Biochemist: The target is a PaaI family thioesterase from Acanthopleuribacteraceae.

Target sequence: MTSPAPAVTLANLETLIAREPFMQGYDLKVLELVRGGATIEIPYNPRFDRPGGVVSGPVLMTAADAAFWFAVMSEIGMETMAVTSELNNAFLRPAVREPVICKAQILKSGKKLIYGTAECMSTSGRLFSHHTVTYACMDKV

Starting minibinder: MRRRLRKSRRYVFERGGTRVEIEVYTDPDGDDDDRMYKILVSDGGTTMRYSMPSSSFPTFDADEDDIRELADFFLAMAERHR

This is the structural model for those sequences.
Amino acid sequence: MTSPAPAVTLANLETLIAREPFMQGYDLKVLELVRGGATIEIPYNPRFDRPGGVVSGPVLMTAADAAFWFAVMSEIGMETMAVTSELNNAFLRPAVREPVICKAQILKSGKKLIYGTAECMSTSGRLFSHHTVTYACMDKV
Amino acid sequence: MRRRLRKSRRYVFERGGTRVEIEVYTDPDGDDDDRMYKILVSDGGTTMRYSMPSSSFPTFDADEDDIRELADFFLAMAERHR
Repeated sequence: MTSPAPAVTLANLETLIAREPFMQGYDLKVLELVRGGATIEIPYNPRFDRPGGVVSGPVLMTAADAAFWFAVMSEIGMETMAVTSELNNAFLRPAVREPVICKAQILKSGKKLIYGTAECMSTSGRLFSHHTVTYACMDKV
Repeated sequence: MRRRLRKSRRYVFERGGTRVEIEVYTDPDGDDDDRMYKILVSDGGTTMRYSMPSSSFPTFDADEDDIRELADFFLAMAERHR
């Protein structure tokens, strides 16, 4: 059984990346988009460095948040209003003067809450960080 | 474990109606692995809380540049969700 096509296109995401202020300066690339999942790359930039050429934690957090946002849009399109209600970050290994690959996946897509994961890794699959993300609709009753 | 941590620093950043407050808690006897961060993000009367232990944070020293970068992340996240 094949998955349905994503609700957005790569071109939709590329336009979004070009205009959204919070993604400026990362040169973020979409490597893969499937229904409920997205893989991105943030190429290495010396501006990300901590001492020793270690890419800073907030860069990994940005990758995770962006990749998960794209995964959510792949299921529900670009018009849904939601907020990040929970972001947990586990930093496991340093990224040293290297690009960050981030793979996000929805695990549960409910009416009010969307929950999933994002993993940042090297191009060879060495895991830098693991994240859990919850989106919530701002709906008052 | 919370008895061993005390607030050592507090930072406030504001942009476009969003306020990010970062409190850093440290163990006076420990190293950077024993830090905890409490982040409050306020946007138009809504306040959200995040916490982030530093024990898995080898890429973050909580110097002023690190704190500013963390604040920029939360400011950007709040602005995206408007």

Structural biologist: Every structure and binding outcome here is a computed prediction, with no experiment behind it.

Biochemist: Is binding gained or reduced with F73R?

Structural biologist: Reduced, by prediction. Phe73, on the binder's helix, rests against the target's Met61, Thr62, Asp65 and Leu87. With arginine, the complex has no reliable model. A charged side chain probably suits this largely nonpolar patch poorly, even with Asp65 nearby.

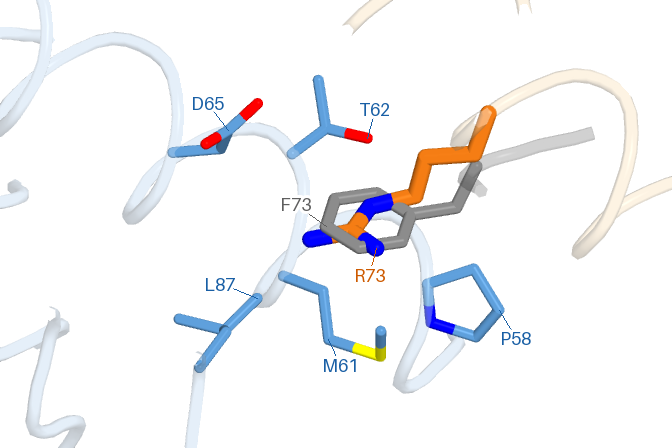
F73R near the target's Met61, Thr62, Asp65 and Leu87, with the old side chain gray, the new one orange and target residues blue. Each close-up shows one of several predicted models, with close polar atoms joined by dashes; some don't hold up in repeat predictions, and the text doesn't count them.

Biochemist: How would you rate M52I?

Structural biologist: Most likely neutral for predicted binding. Met52, on the binder's fourth strand, touches the target's Met61. Isoleucine keeps that contact and adds Phe91, while the binder's Tyr50 reaches the target's Leu87. Either aliphatic side chain seems acceptable, and the starting design remains the current lead.

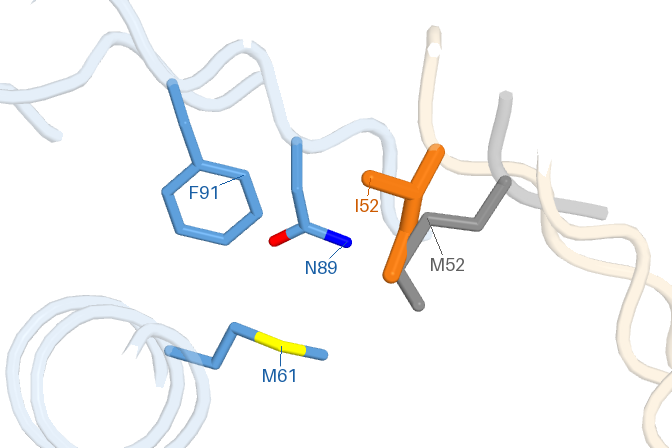
M52I with the target's Met61, Asn89 and Phe91.

Biochemist: Give me a call on F60G: keep, cut or indifferent?

Structural biologist: Indifferent; modelled binding is about flat. The binder's loop residue Phe60 lies on the target's Pro58, and glycine gives that up. Elsewhere, binder Tyr50 gains target Leu87, and binder Arg80 loses its hydrogen bond to Thr84. The ring appears dispensable in this design, but the swap isn't adopted.

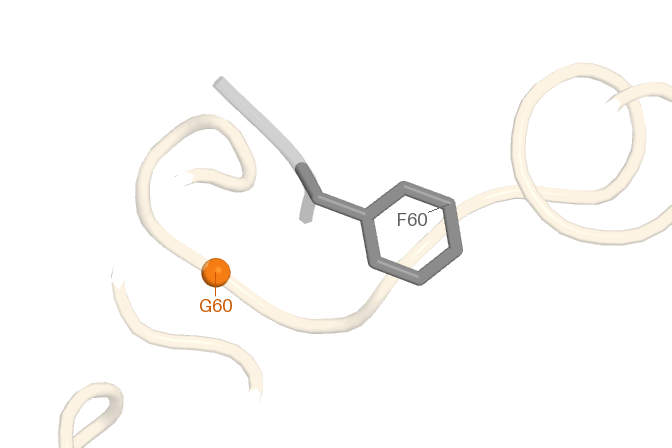
F60G, with the old binder laid onto the new pose and no target residue close enough to draw.

Biochemist: Do Y50R, R80Q and R82E together gain or lose binding?

Structural biologist: They are predicted to lose it. The binder's strand residue Tyr50 hydrogen-bonds to the backbone of the target's Thr84 and touches Ser85. Its helical Arg80 lies against Phe22 and Trp69, forms a salt bridge with Asp65 and hydrogen-bonds to Thr84, while its terminal Arg82 only grazes Met81. The mutant can't be placed with confidence. Losing the salt bridge may matter, but the swaps can't be separated.

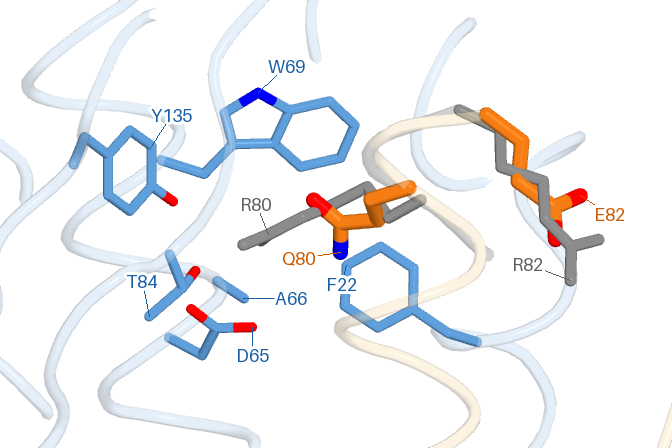
R80Q and R82E laid onto the earlier design's pose, with the target's Phe22, Asp65, Trp69 and Thr84.

Biochemist: What's your rating of F60H with F73Y?

Structural biologist: Harmful, most likely, with no dependable pose predicted. Both swaps add polarity to binder rings, one on the target's Pro58 and the other beside Met61 and Leu87. Since position 60 tolerates even glycine, I suspect the hydroxyl at 73, though it isn't tested alone.

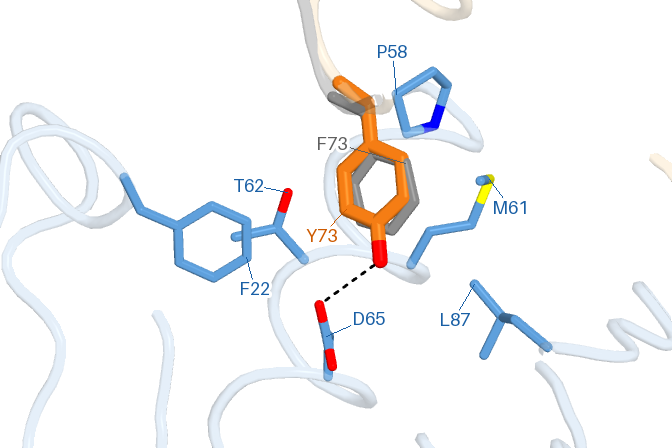
F73Y with the target's Pro58, Met61, Thr62 and Leu87.

Biochemist: Keep or cut T59V with L70A?

Structural biologist: Cut; predicted binding worsens. The binder's loop residue Thr59 touches the target's Val54 and Ser56, and its helical Leu70 touches Met61. Valine removes a hydroxyl, alanine removes most of a hydrophobic side chain, and the pose becomes uncertain. Thinner cover over Met61 is one possible cause.

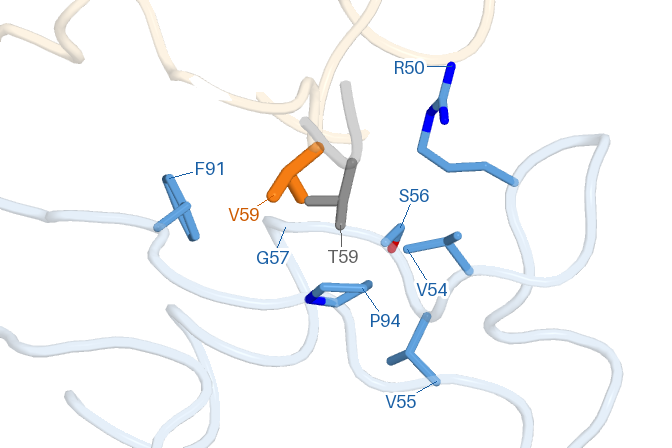
T59V beside the target's Val54, Ser56 and Phe91.

Biochemist: Which way does binding move with P58L and F74L?

Structural biologist: Down, in the prediction, and no convincing pose emerges. The binder's Pro58 makes no lasting target contact, but may hold its loop in shape. Its helical Phe74 meets the target's Met61. A looser loop or the missing ring could be responsible.

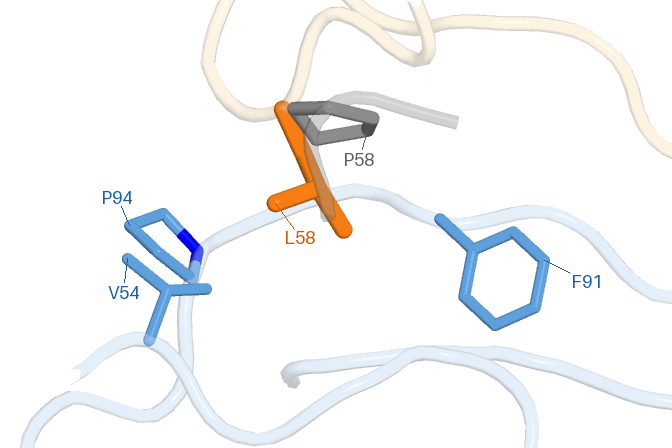
P58L near the target's Val54, Phe91 and Pro94.

Biochemist: Rate R80F as a modification to the binder.

Structural biologist: Most likely harmful to predicted binding. A ring might seem to suit the target's Phe22 and Trp69, but it can't replace arginine's salt bridge to Asp65 or hydrogen bond to Thr84. The mutant has no trustworthy pose, which suggests that Arg80's polar tip matters.

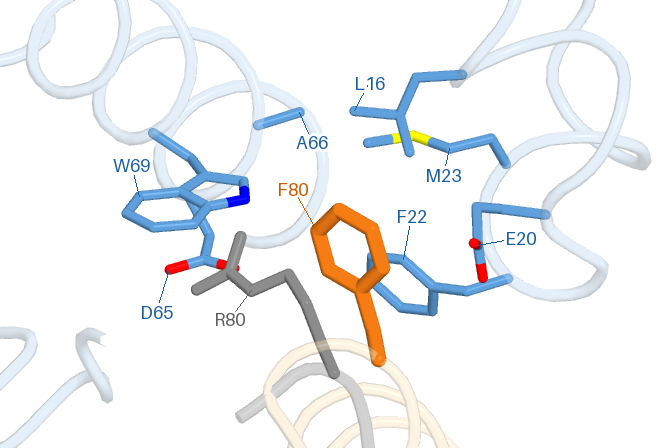
R80F among the target's Phe22, Asp65 and Trp69.

Biochemist: Your call on M77V?

Structural biologist: Indifferent; computed binding hardly moves. Met77, on the binder's helix, rests on the target's Thr84, whereas the shorter valine only brushes Thr84 and Asp65. That contact seems to contribute little, and methionine stays.

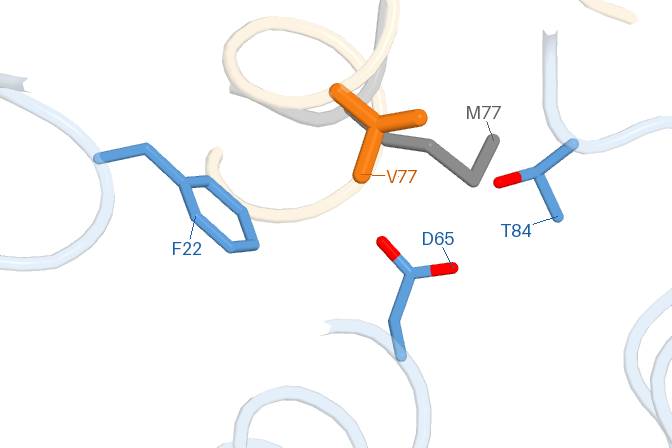
M77V with the target's Phe22, Asp65 and Thr84.

Biochemist: Is binding gained or reduced with L70R, A76S and R80N?

Structural biologist: Reduced, the prediction says, with no settled pose. On the binder's helix, Leu70 becomes charged beside the target's Met61, Ala76 becomes polar beside Phe22, and position 80 loses the charge that pairs with Asp65. Any of these could hurt.

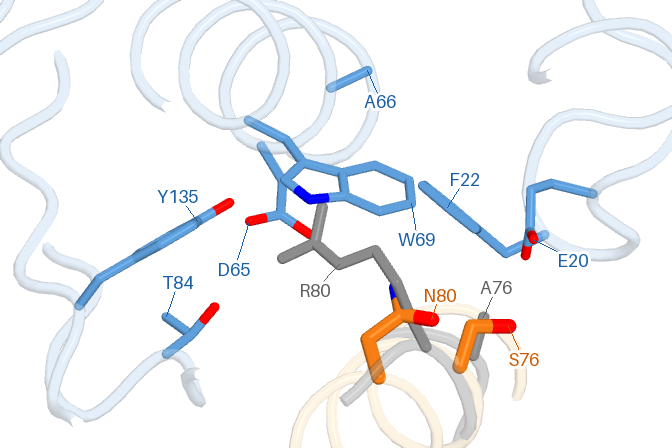
R80N and A76S laid onto the earlier design's pose, with the target's Phe22, Asp65 and Trp69.

Biochemist: How do you rate D63E, D66P and L70E together?

Structural biologist: Probably harmful; the modelled binder has no secure placement. Its Asp63, in the loop, and Asp66, early in the helix, both form salt bridges with the target's Arg50. Glutamate keeps the charge at 63, but proline removes it at 66 and may strain the helix. Glutamate at 70 replaces a nonpolar contact with Met61. No one swap can be blamed.

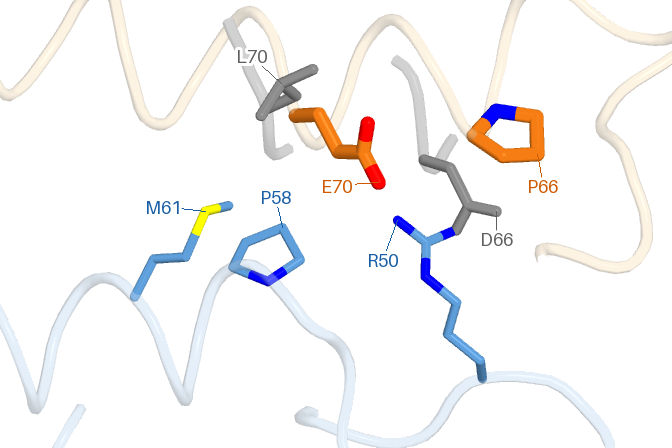
L70E and D66P with the target's Arg50, Pro58 and Met61.

Biochemist: Keep, cut or indifferent on P53I, T59M and H81Y?

Structural biologist: Keep; predicted binding improves. The binder's Pro53, on the fourth strand, has no stable target contact. Isoleucine there touches the target's Asn89 and Phe91 and forms a backbone hydrogen bond with Asn89, plausibly helped by having the amide hydrogen that proline lacks.

Binder Met59 touches Ser56, Gly57 and Phe91, where threonine touches Val54 and Ser56, and its backbone hydrogen-bonds to the target's Arg50. At the helix end, Tyr81 keeps histidine's contact with Val83 and adds hydrogen bonds to Thr84's backbone and side chain. The binder gives up Asp63's salt bridge, Asp66's close packing against Arg50 and Phe73's contact with Asp65. The swaps share the credit, and all enter the current lead.

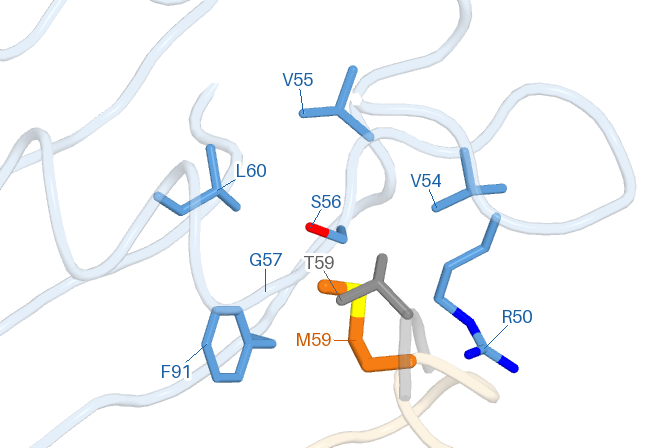
T59M with the target's Arg50, Ser56, Gly57 and Phe91.

Biochemist: Does Y50A gain or lose binding on that lead?

Structural biologist: It gains, by prediction. The binder's Tyr50 stretches along the target's strand from Thr84 to Leu87 and hydrogen-bonds to Thr84's backbone. Alanine touches only Leu87, and binder Phe73 loses that residue. However, binder Arg49 now pairs its backbone with Leu87, Met48 reaches Thr84, and Ile53 reaches Ala90. I infer that removing the bulky ring lets the strands lie together better. Ala50 joins the current lead.

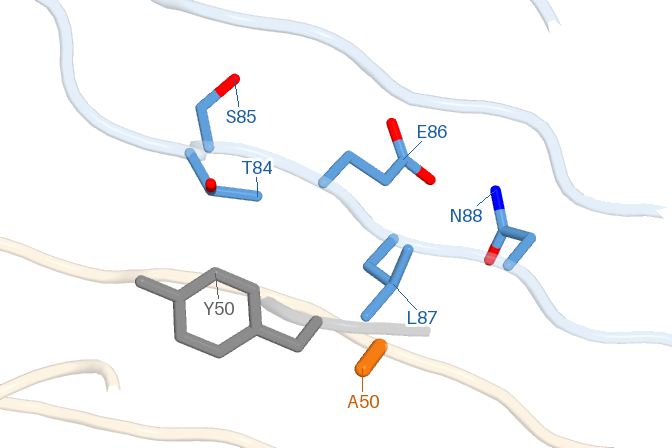
Y50A along the target's strand from Thr84 to Asn88.

Biochemist: Rate S51Y, M59Q and D66E as a set.

Structural biologist: Harmful to predicted binding, most likely. The binder's Ser51 pairs its backbone with the target's Leu87 and Asn89 and hydrogen-bonds to Asn88; tyrosine merely leans on Leu87. Binder Gln59 keeps the bond to Arg50 and the Phe91 contact, exchanging Val54 for Gly57 and a bond to Val55's backbone. Glu66 preserves the salt bridge to Arg50.

Binder residues 52 and 53 gain contacts around Asn89, but Arg49 loses its backbone pairing with Ser85 and Leu87, and Met48 leaves Thr84. The strand seems partly unzipped, perhaps by the tyrosine, so the lead stands.

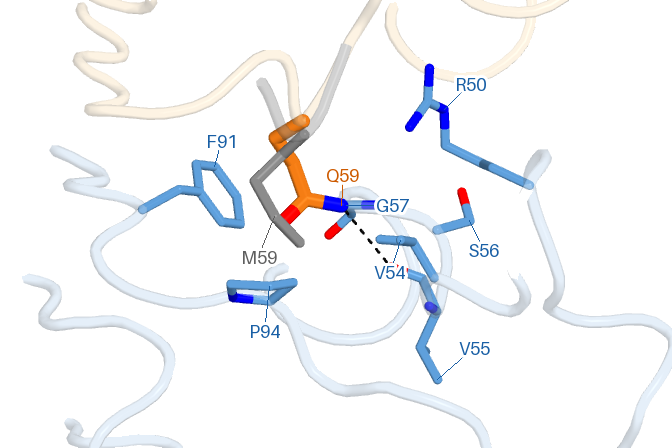
M59Q with the target's Arg50, Val55, Gly57 and Phe91.

Biochemist: What's the call on F73Y with F74Y?

Structural biologist: Cut; modelled binding is far worse. Binder Tyr73 stays on the target's Met61 and hydrogen-bonds to its backbone, but loses Thr62. Tyr74, like phenylalanine in this lead, only skims Met61 and Leu87, now also Asn89. Binder Met77 loses Asp65. Burying hydroxyls may cost more than the new bond repays, though these modest changes don't fully explain the drop.

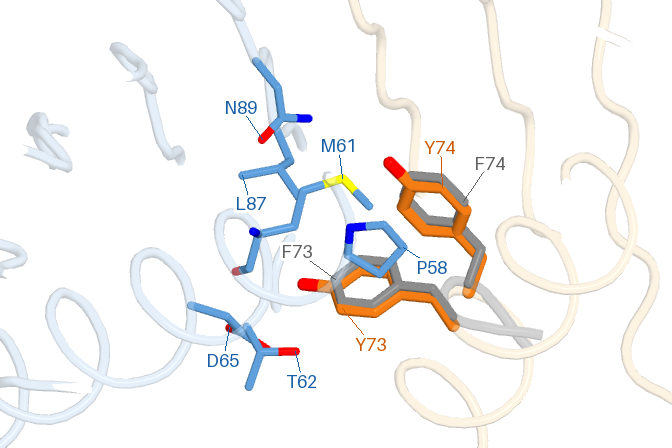
F73Y and F74Y with the target's Met61, Thr62, Leu87 and Asn89.

Biochemist: Is binding gained or reduced with S55I and F74L?

Structural biologist: Greatly reduced, by prediction, leaving no credible pose. The binder's loop residue Ser55 makes a backbone hydrogen bond with the target's Phe91, and branched isoleucine might reshape that loop. Phe74 has only a glancing hold on Met61 and Leu87, but F74L also appears in an earlier weakened mutant, so the ring may support the binder's own fold.

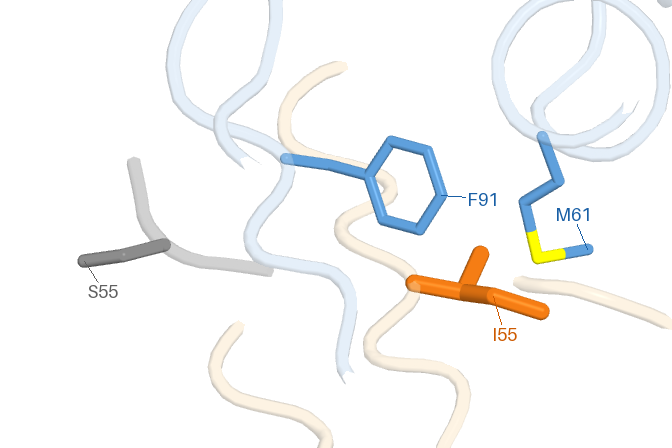
S55I laid onto the earlier design's pose, with the target's Met61 and Phe91.

Biochemist: How would you rate F57M with F74H?

Structural biologist: Very harmful, going by the prediction. In the binder's loop, Met57 keeps phenylalanine's contact with the target's Pro94. His74 still grazes Met61 but not Leu87, and binder Ile53 loses Ala90. That is too little to explain so large a fall. Phe74 is again a suspect, though it never changes alone.

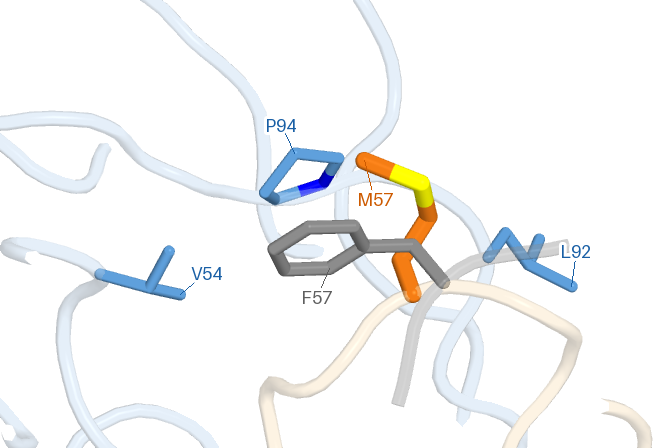
F57M near the target's Val54, Leu92 and Pro94.

Biochemist: Keep or cut M52I with S55P?

Structural biologist: Keep; computed binding improves. Binder Ile52 drops methionine's contact with the target's Met61 but holds Asn89 and Phe91. Pro55 trades serine's backbone bond to Phe91 for a contact with Leu92, and binder Ser51 gains a backbone bond to Asn88. Isoleucine favors strands, and proline may stiffen the loop. M52I alone is neutral in the starting design, which hints at proline, but the background differs. Both enter the current lead.

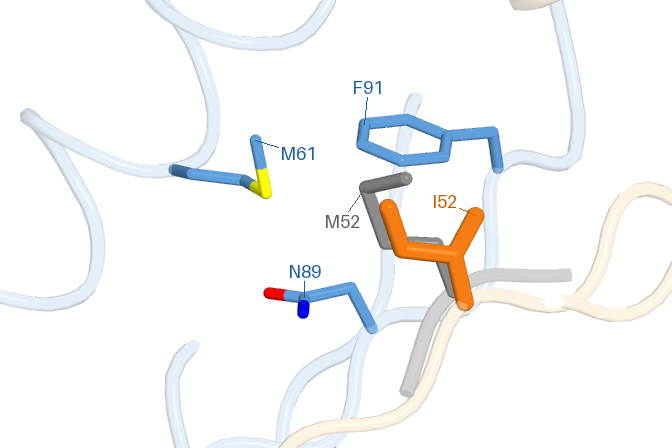
M52I with the target's Met61, Asn89 and Phe91.

Biochemist: Is binding gained or reduced with I52F?

Structural biologist: Sharply reduced, in the prediction. The ring keeps the target's Asn89 and Phe91 and regains Met61, but binder Met59 loses Val54 and Ser56, and binder Phe60 loses Phe91. Since methionine and isoleucine both fit, the broad, rigid ring probably crowds the neighboring loop away from the target.

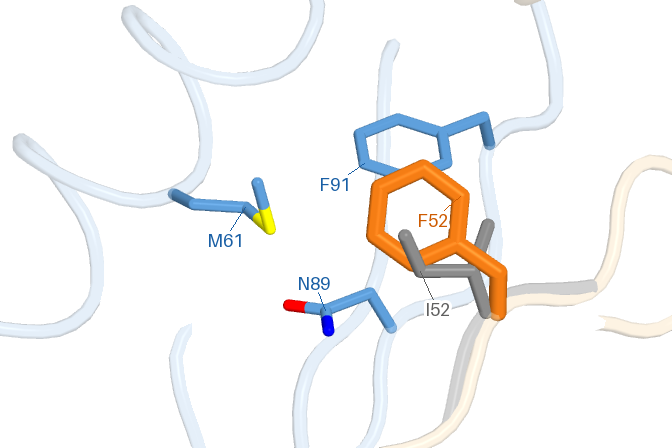
I52F with the target's Met61, Asn89 and Phe91.

Biochemist: Which design comes out best overall?

Structural biologist: The one carrying Y50A, M52I, P53I, S55P, T59M and H81Y. It has a confidently modelled interface and is predicted to bind far better than the starting design.

Final sequence: MRRRLRKSRRYVFERGGTRVEIEVYTDPDGDDDDRMYKILVSDGGTTMRASIISPSFPMFDADEDDIRELADFFLAMAERYR

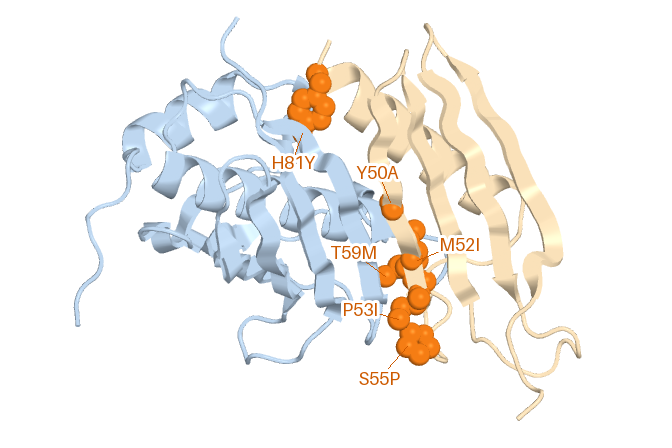
The whole final complex, with the target pale blue, the binder pale orange and side chains that differ from the start as orange spheres.

Biochemist: So what does this target want from a binder?

Structural biologist: The predictions favor a strand, binder residues 48 to 53, whose backbone pairs with the target's Ser85, Leu87, Asn89 and Phe91. That goes with a small alanine at 50, serine at 51 bonding to Asn88, an aliphatic side chain at 52 and isoleucine at 53.

In the following loop, they favor nonpolar residues: Pro55 on the target's Leu92, Phe57 along Phe91 to Pro94, and Met59 between Val54 and Phe91. On the helix, they favor Phe73 over the target's Pro58, Met61 and Thr62, Asp66 paired with Arg50, Arg80 paired with Asp65, and Tyr81 bonded to Thr84. Binder positions 60 and 77 look tolerant, at least in the starting design.

The clearest things to avoid are arginine at 73 and phenylalanine at 52 or 80, each predicted to weaken binding on its own, along with tyrosine at 50. Tyrosine at 51 or 73 and replacements for Leu70 or Phe74 also fare badly, though only in combinations. Extra side-chain contacts seem to be a poor trade when they disturb the strand pairing or the loop beside it.